Student: What surface does this minibinder cover on its target, the tRNA/rRNA methyltransferase SpoU from Flavobacteriaceae?

Target: MIQHQLEHNNTGFTQKQHPIILICDQLTGAANIGSIFRLADGFGIQKIYFLGPEVEINRRIEKTSRSTHKFIDYEFVDHMDQIDFEQDHKKRNCIALEITDTSKPIQNLTLQTDLPTYLIIGNENYGISQRLLNLVDQSYHIYMYGKNSSMNIAQATGIALYEITNLYVTV

Starting binder: QDFENADMTNPADAIAFIRSQQDPGVNLILDLFLDQNGNFIDGDGDDSAEAIAELLDFLEFLKWLKQRLHERERRRQ

The two are predicted to dock like this:
Amino acid sequence: MIQHQLEHNNTGFTQKQHPIILICDQLTGAANIGSIFRLADGFGIQKIYFLGPEVEINRRIEKTSRSTHKFIDYEFVDHMDQIDFEQDHKKRNCIALEITDTSKPIQNLTLQTDLPTYLIIGNENYGISQRLLNLVDQSYHIYMYGKNSSMNIAQATGIALYEITNLYVTV
Amino acid sequence: QDFENADMTNPADAIAFIRSQQDPGVNLILDLFLDQNGNFIDGDGDDSAEAIAELLDFLEFLKWLKQRLHERERRRQ
Repeated sequence: MIQHQLEHNNTGFTQKQHPIILICDQLTGAANIGSIFRLADGFGIQKIYFLGPEVEINRRIEKTSRSTHKFIDYEFVDHMDQIDFEQDHKKRNCIALEITDTSKPIQNLTLQTDLPTYLIIGNENYGISQRLLNLVDQSYHIYMYGKNSSMNIAQATGIALYEITNLYVTV
Repeated sequence: QDFENADMTNPADAIAFIRSQQDPGVNLILDLFLDQNGNFIDGDGDDSAEAIAELLDFLEFLKWLKQRLHERERRRQ
């Protein structure tokens, strides 16, 4: 099969895009936003919605993203109703990366892999708003062994995307 | 894939082992912790207790990545 080589030469297309839509609730830090763009590009994310105050894509974000923001479909939106969100539970997965009273370890992630996935992540300090959590089928957390009780949101998102894409990928 | 023999107590050796698994997603995650030269951000470790704590947290994260890669491999066999 030679298809992989042709896709490799076609840098203007997202050949290994997964049906994953990332919703970022009030993510405002330039470094984190840049890292989210890099992750979306590297893991083949279909679209990013940044929910909250619009943040200008400045030089710092461009540098951190290594210009991947130019290849990613993204939108800054003020309200949830501006997001093209599938409300029918039978037609999509909706998960959150958040510690809640019902969250499960990310290692126990399950998805209906024939459906698209919305992944919701939150603000580093405040987490995910309750309004968004009400849309979520299941929340997941990443447990670190050690004295540090928190993980940077971009690092956590990378781990979550690794697990999600692993469920979609066949070798 | 010599997961049992990997030295995870030295950041450079741990990074090299993880990269040797050639997992693009893991390498992307790992790059979030490194500067443009591939070095852990504060490689001068003798400056303060904060730098040492950050290095230890980073080493625990690398161990977690290694374990995750290992568990994937075992479950697929």

Tutor: It covers a mostly helical surface, where the target's Leu39, Phe43, Ile159 and Tyr162 offer hydrophobic packing, bordered by polar side chains and loops. All structures and binding effects here are computed, not measured, and may be mistaken.

Student: Binder residues Asp23, in a loop, and Arg72, on helix 3, only graze target Tyr162. Does D23P/R72D affect binding?

Tutor: It seems to: predicted binding weakens. No reliable pose emerges, and those faint contacts don't explain the loss.

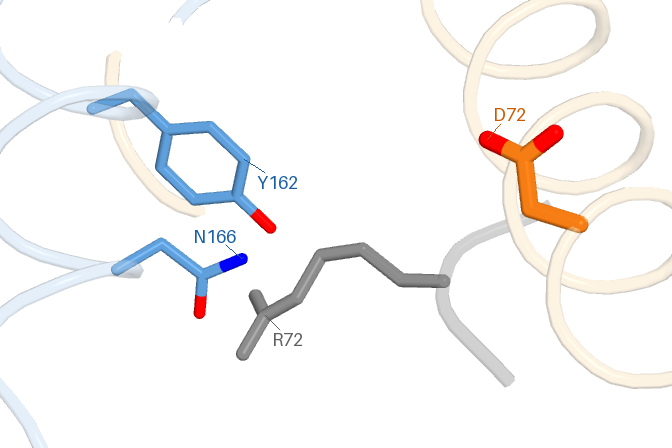
R72D is overlaid on the parent's pose near target Tyr162 and Asn166, with the old side chain gray, the new one orange and target residues blue. Here and below, any dashes link polar atoms that lie close in one sampled model; the text follows the consensus of the predictions, so the two can differ.

Student: The binder's Phe33, on helix 2, rests against target Gln155, and its Phe61, on helix 3, against target Met144 and Ile159. How does F33S/F61S affect affinity?

Tutor: Predicted affinity decreases, and the binder's placement is uncertain. Two small polar serines probably cannot replace the rings' packing.

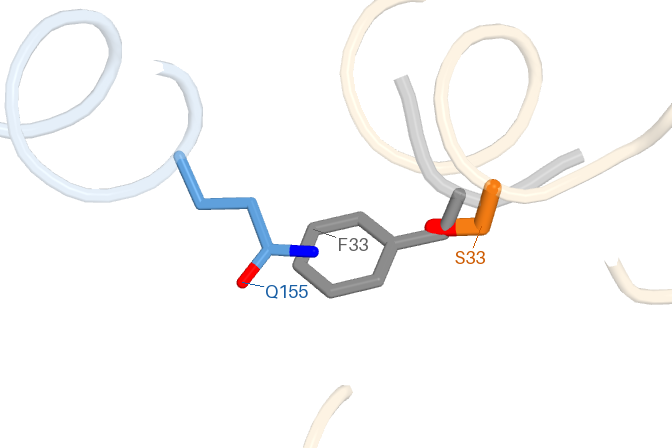
F33S is overlaid on the parent's pose beside target Gln155.

Student: Binder Ile29, on helix 2, nestles among target Phe43, Gly158, Ile159 and Tyr162. Is binding lower or higher after I29W/R72M?

Tutor: Lower, by prediction, with no dependable pose. Tryptophan may be too bulky there, though the methionine could also contribute.

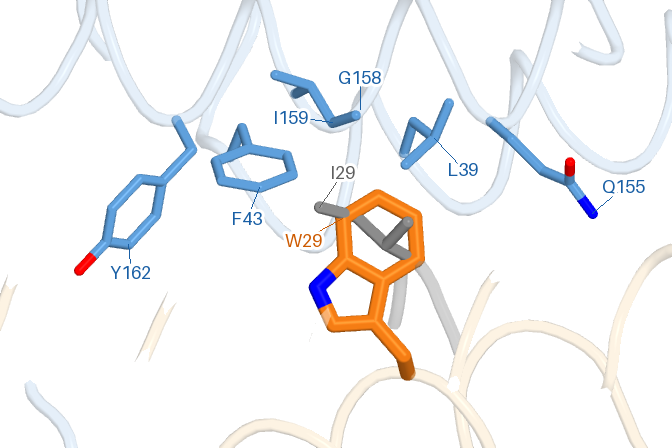
I29W is shown with target Phe43, Gly158, Ile159 and Tyr162.

Student: The binder's loop residue Gln36 has no steady contact, while its Arg68, on helix 3, forms a salt bridge with target Glu163. Does Q36E/R68E weaken the interaction?

Tutor: No, the modelled interaction is essentially unaffected, and the parent sequence stays. The binder shifts, its Glu68 hydrogen-bonding to target Gln107 and Tyr145 and its Glu36 brushing target Arg66. New contacts may offset the lost bridge.

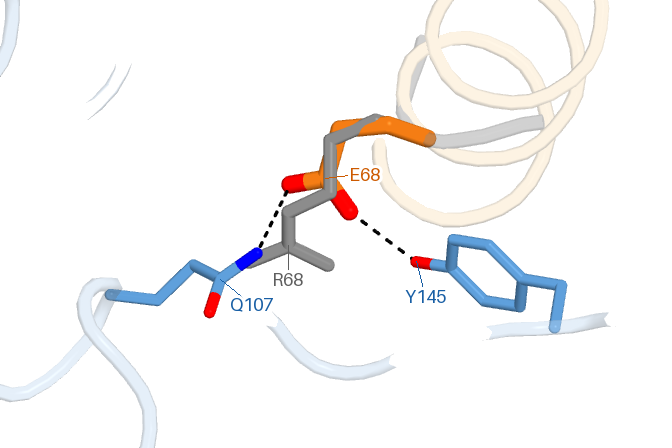
R68E is shown with target Gln107 and Tyr145, the parent overlaid on the new pose.

Student: Binder Leu32, on helix 2, touches target Leu39, Ala154 and Gln155. Tell me whether L32W/F61Y affects binding.

Tutor: It appears to: computed binding weakens, leaving no trustworthy pose. Both side chains grow, so crowding is plausible.

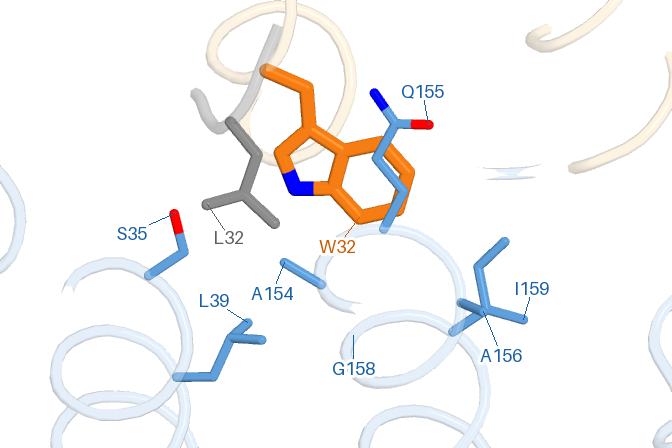
L32W is overlaid on the parent's pose among target Leu39, Ala154 and Gln155.

Student: Evaluate D23S/R72V, at the two positions that skim target Tyr162.

Tutor: Expected affinity decreases, without a clear pose. All three variants replacing binder Arg72 fare worse, so its charge might matter, but none changes it alone.

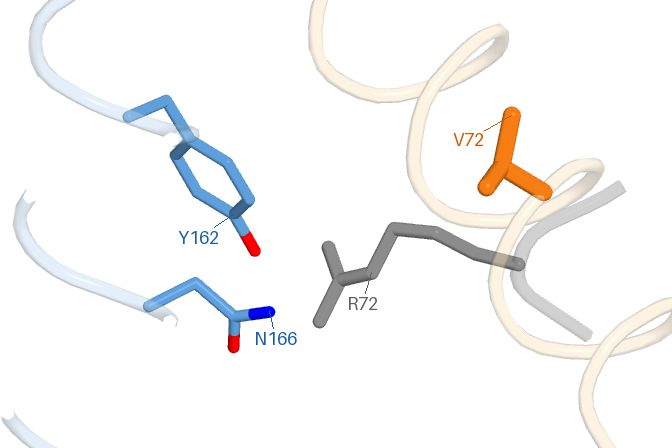
R72V is shown near target Tyr162 and Asn166.

Student: The binder's Leu28, on helix 2, lies against target Arg38, Leu39, Gly42 and Phe43, and its Asp57, on helix 3, just reaches target Met144. Is binding lower or higher after L28D/D57T?

Tutor: Predicted binding is lower, and the pose is unresolved. Burying a carboxylate against a largely nonpolar patch is probably costly.

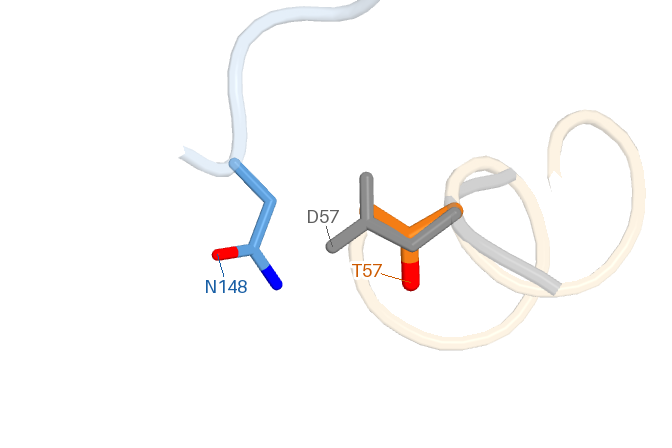
D57T is overlaid on the parent's pose beside target Asn148.

Student: I29T/R68V replaces the isoleucine against target Phe43 and the arginine paired with target Glu163. Does it weaken the interaction?

Tutor: Yes, in the prediction, and no convincing pose remains. Since an earlier variant tolerates losing that bridge, I suspect the smaller, more polar threonine.

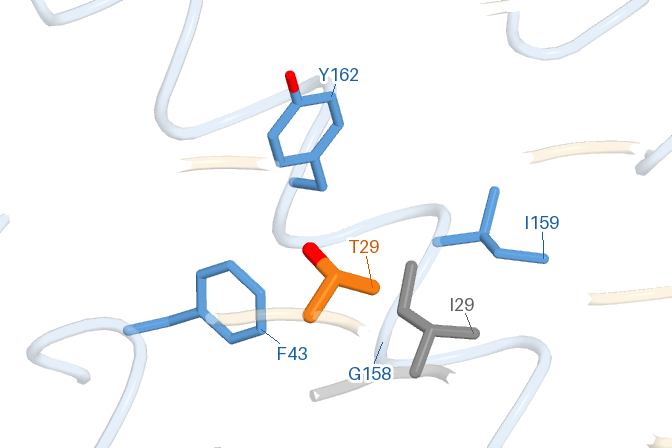
I29T is shown among target Phe43, Gly158, Ile159 and Tyr162.

Student: Binder Val26, on helix 2, leans on target Tyr162, which binder Leu69, on helix 3, hardly reaches. Does V26L/L69R affect binding?

Tutor: It seems to: predicted binding improves greatly, and this becomes the parent sequence. Both new side chains pack against target Tyr162, and the arginine hydrogen-bonds to target Asn166. The binder shifts, its Phe61 gaining target Ile142 while its Ile29 loses target Ile159 and Tyr162. Arginine's long stem and polar tip may suit this aromatic and polar edge, though leucine could share the credit.

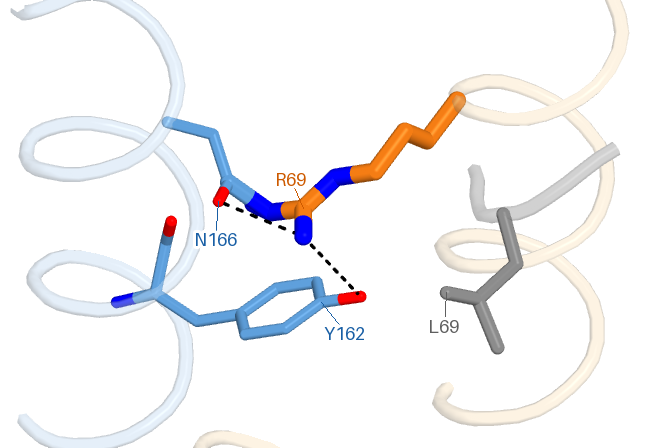
L69R is shown with target Tyr162 and Asn166, the previous parent overlaid on the new pose.

Student: Binder Leu62, on helix 3, lightly touches target Ile159. Evaluate L62V/R69Y, which also replaces that new arginine.

Tutor: Computed affinity decreases. The pose shifts and neither new residue holds a steady contact. Losing the hydrogen bond to target Asn166 probably contributes.

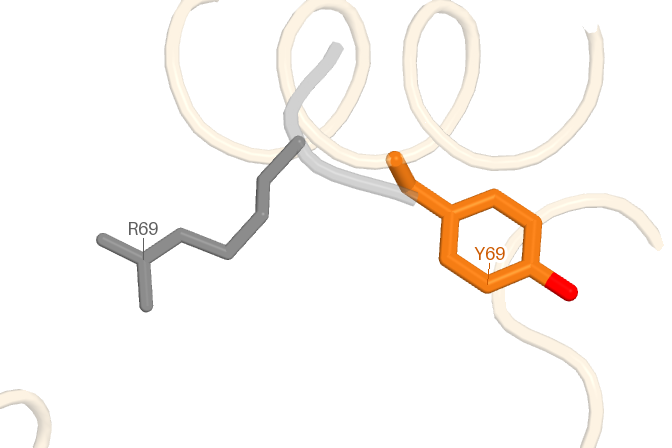
R69Y is shown with the parent overlaid on the new pose and no target residue close enough to draw.

Student: The binder's Leu32 now contacts target Ser35, Arg38 and Leu39, and its Phe61 target Ile142, Met144 and Ile159. Is binding lower or higher after L32I/F61V?

Tutor: Higher, as modelled, and both substitutions carry forward. The isoleucine keeps target Arg38 and Leu39, the valine keeps target Ile142 and Ile159, and binder Phe33 gains target Ser35. Compact branched side chains may let the helices sit more snugly.

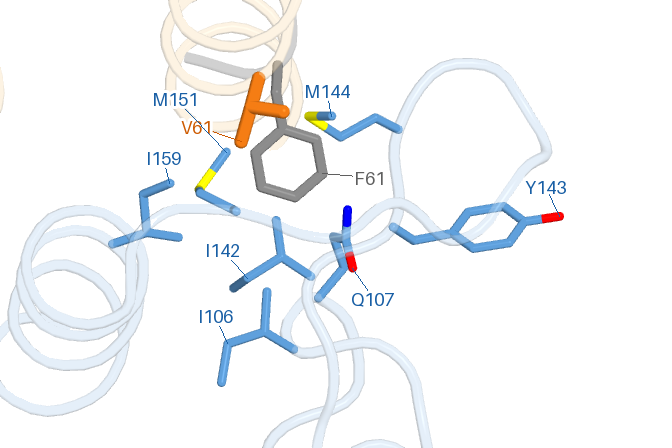
F61V is shown among target Ile142, Met144, Met151 and Ile159.

Student: On binder helix 3, Trp64 meets target Gln107, and binder Leu65 meets target Ile159, Tyr162 and Glu163. Does W64H/L65A weaken the interaction?

Tutor: No, the predicted interaction tightens, making this the parent sequence. The histidine lies against target Tyr145 and the alanine against target Tyr162, while binder Asp57 gains hydrogen bonds to target Asn148, including its backbone. Trimming bulk may help the helix reach that loop.

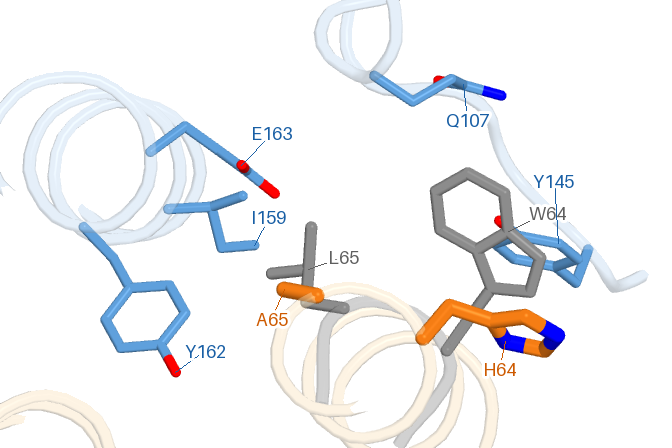
W64H and L65A are shown with target Gln107, Tyr145, Ile159, Tyr162 and Glu163.

Student: The binder's Asp23 now hydrogen-bonds to target Tyr162, and its Val61 sits among target Ile142, Tyr145, Met151 and Ile159. Tell me whether D23W/V61I affects binding.

Tutor: It seems to: predicted binding weakens sharply. Tryptophan finds no steady partner, isoleucine makes only faint contacts, and binder Asp57 loses its bond to the target backbone. Both the missing aspartate and extra bulk at binder position 61 could matter.

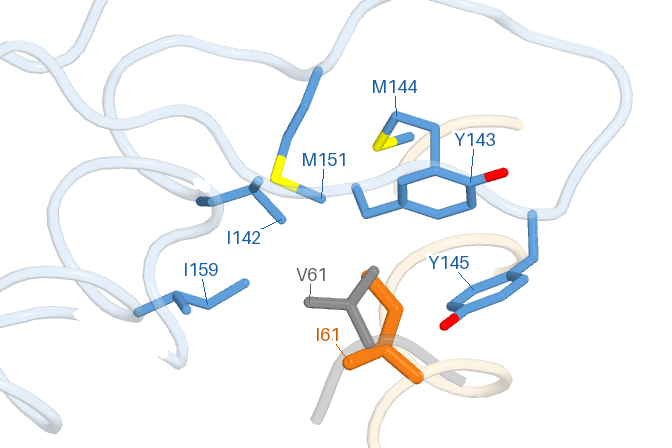
V61I is shown among target Ile142, Tyr145, Met151 and Ile159.

Student: Binder Phe33 contacts target Ser35, Leu39, Ala154 and Gln155. What does F33Y/V61F do to affinity?

Tutor: Expected affinity falls steeply. Tyrosine hydrogen-bonds to the backbone of target Ala154 and Gln155 but gives up the other two contacts. Phenylalanine touches target Ile106 and Ile159, losing valine's other partners. The new bonds apparently cannot repay the disturbed packing.

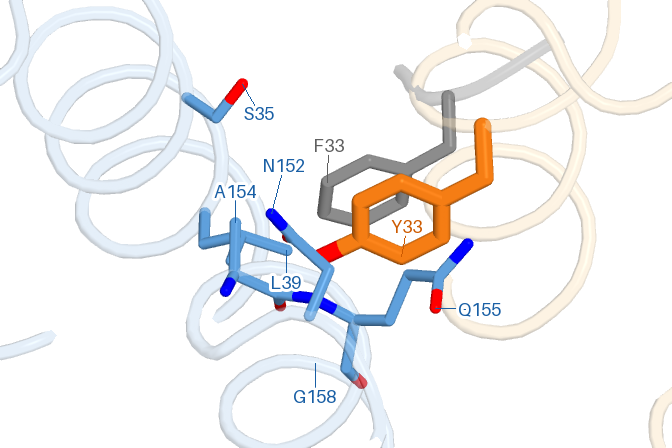
F33Y is shown with target Ser35, Leu39, Ala154 and Gln155.

Student: The binder's Leu28 covers target Gly42 and Phe43, and its Arg69 bonds to target Asn166. Is binding lower or higher after L28S/R69I?

Tutor: Much lower, by prediction. Serine keeps both neighbours and hydrogen-bonds to the backbone of target Gly42, while isoleucine touches target Tyr162 and Asn166 without a hydrogen bond. Less nonpolar coverage from serine and the loss of arginine's bond are plausible causes.

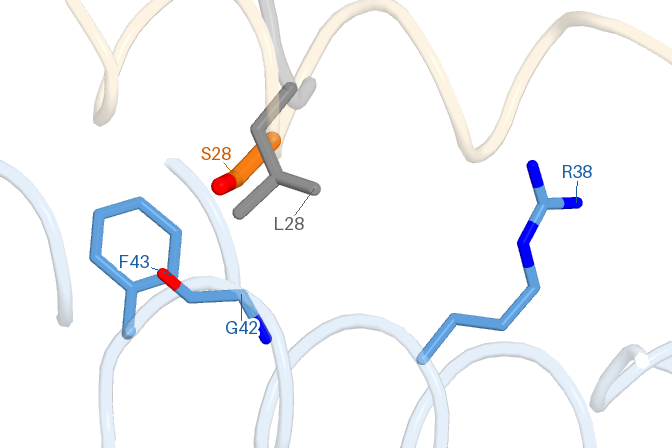
L28S is shown with target Arg38, Gly42 and Phe43.

Student: The binder's Leu26 rests on target Tyr162, and its loop residue Phe40 on target Gln155. Does L26K/F40Q weaken the interaction?

Tutor: Yes, the computed interaction weakens greatly. Lysine still touches the tyrosine, but the new glutamine has no steady contact. In a shifted pose, binder Asp44 gains a salt bridge to target Arg60, while binder Asp57 loses its bonds to target Asn148. The two hydrophobic residues may help hold the binder in register.

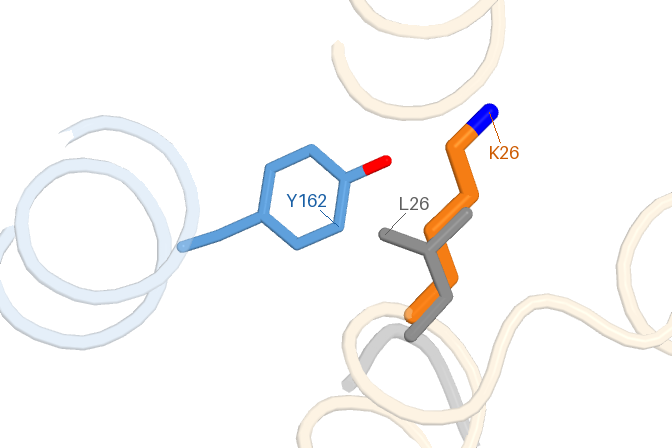
L26K is shown beside target Tyr162.

Student: Which design ranks best overall?

Tutor: The one carrying V26L/L32I/F61V/W64H/L65A/L69R. It is predicted to bind far better than the start, with a confidently modelled interface.

Its sequence: QDFENADMTNPADAIAFIRSQQDPGLNLILDIFLDQNGNFIDGDGDDSAEAIAELLDFLEVLKHAKQRRHERERRRQ

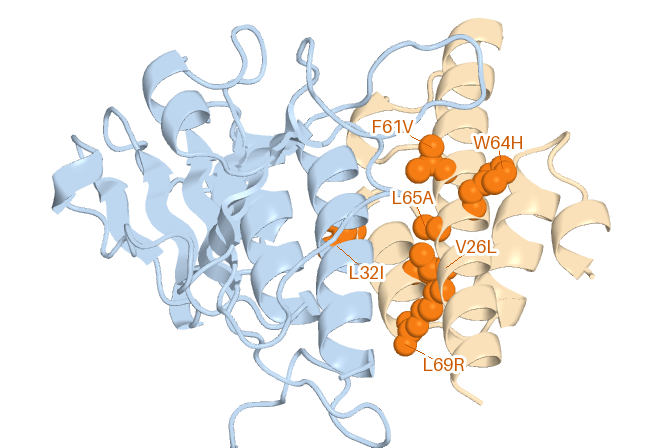
The final complex shows the target in pale blue and the binder in pale orange, with side chains that differ from the start as orange spheres.

Student: So what does this target want from a binder?

Tutor: The substitutions come in pairs, so individual preferences are inferences. The predictions favor a hydrophobic face on binder helix 2, with Leu26, Leu28, Ile29, Ile32 and Phe33 covering target Tyr162, Phe43, Leu39 and Ala154. From the binder's loops, Phe40 adds packing on target Gln155, and Asp23 a hydrogen bond to target Tyr162.

On binder helix 3, they favor the smaller Val61, His64 and Ala65, beside Phe58 and Leu62, which both contact target Ile159. Polar binder residues flank these: Asp57 pairs with target Asn148, Arg69 with target Asn166, and the seemingly more replaceable Arg68 with target Glu163.

They disfavor polar replacements on the hydrophobic face, tryptophan at binder positions 29 or 32, and more bulk than valine at 61. They also argue against trading close packing for an extra hydrogen bond.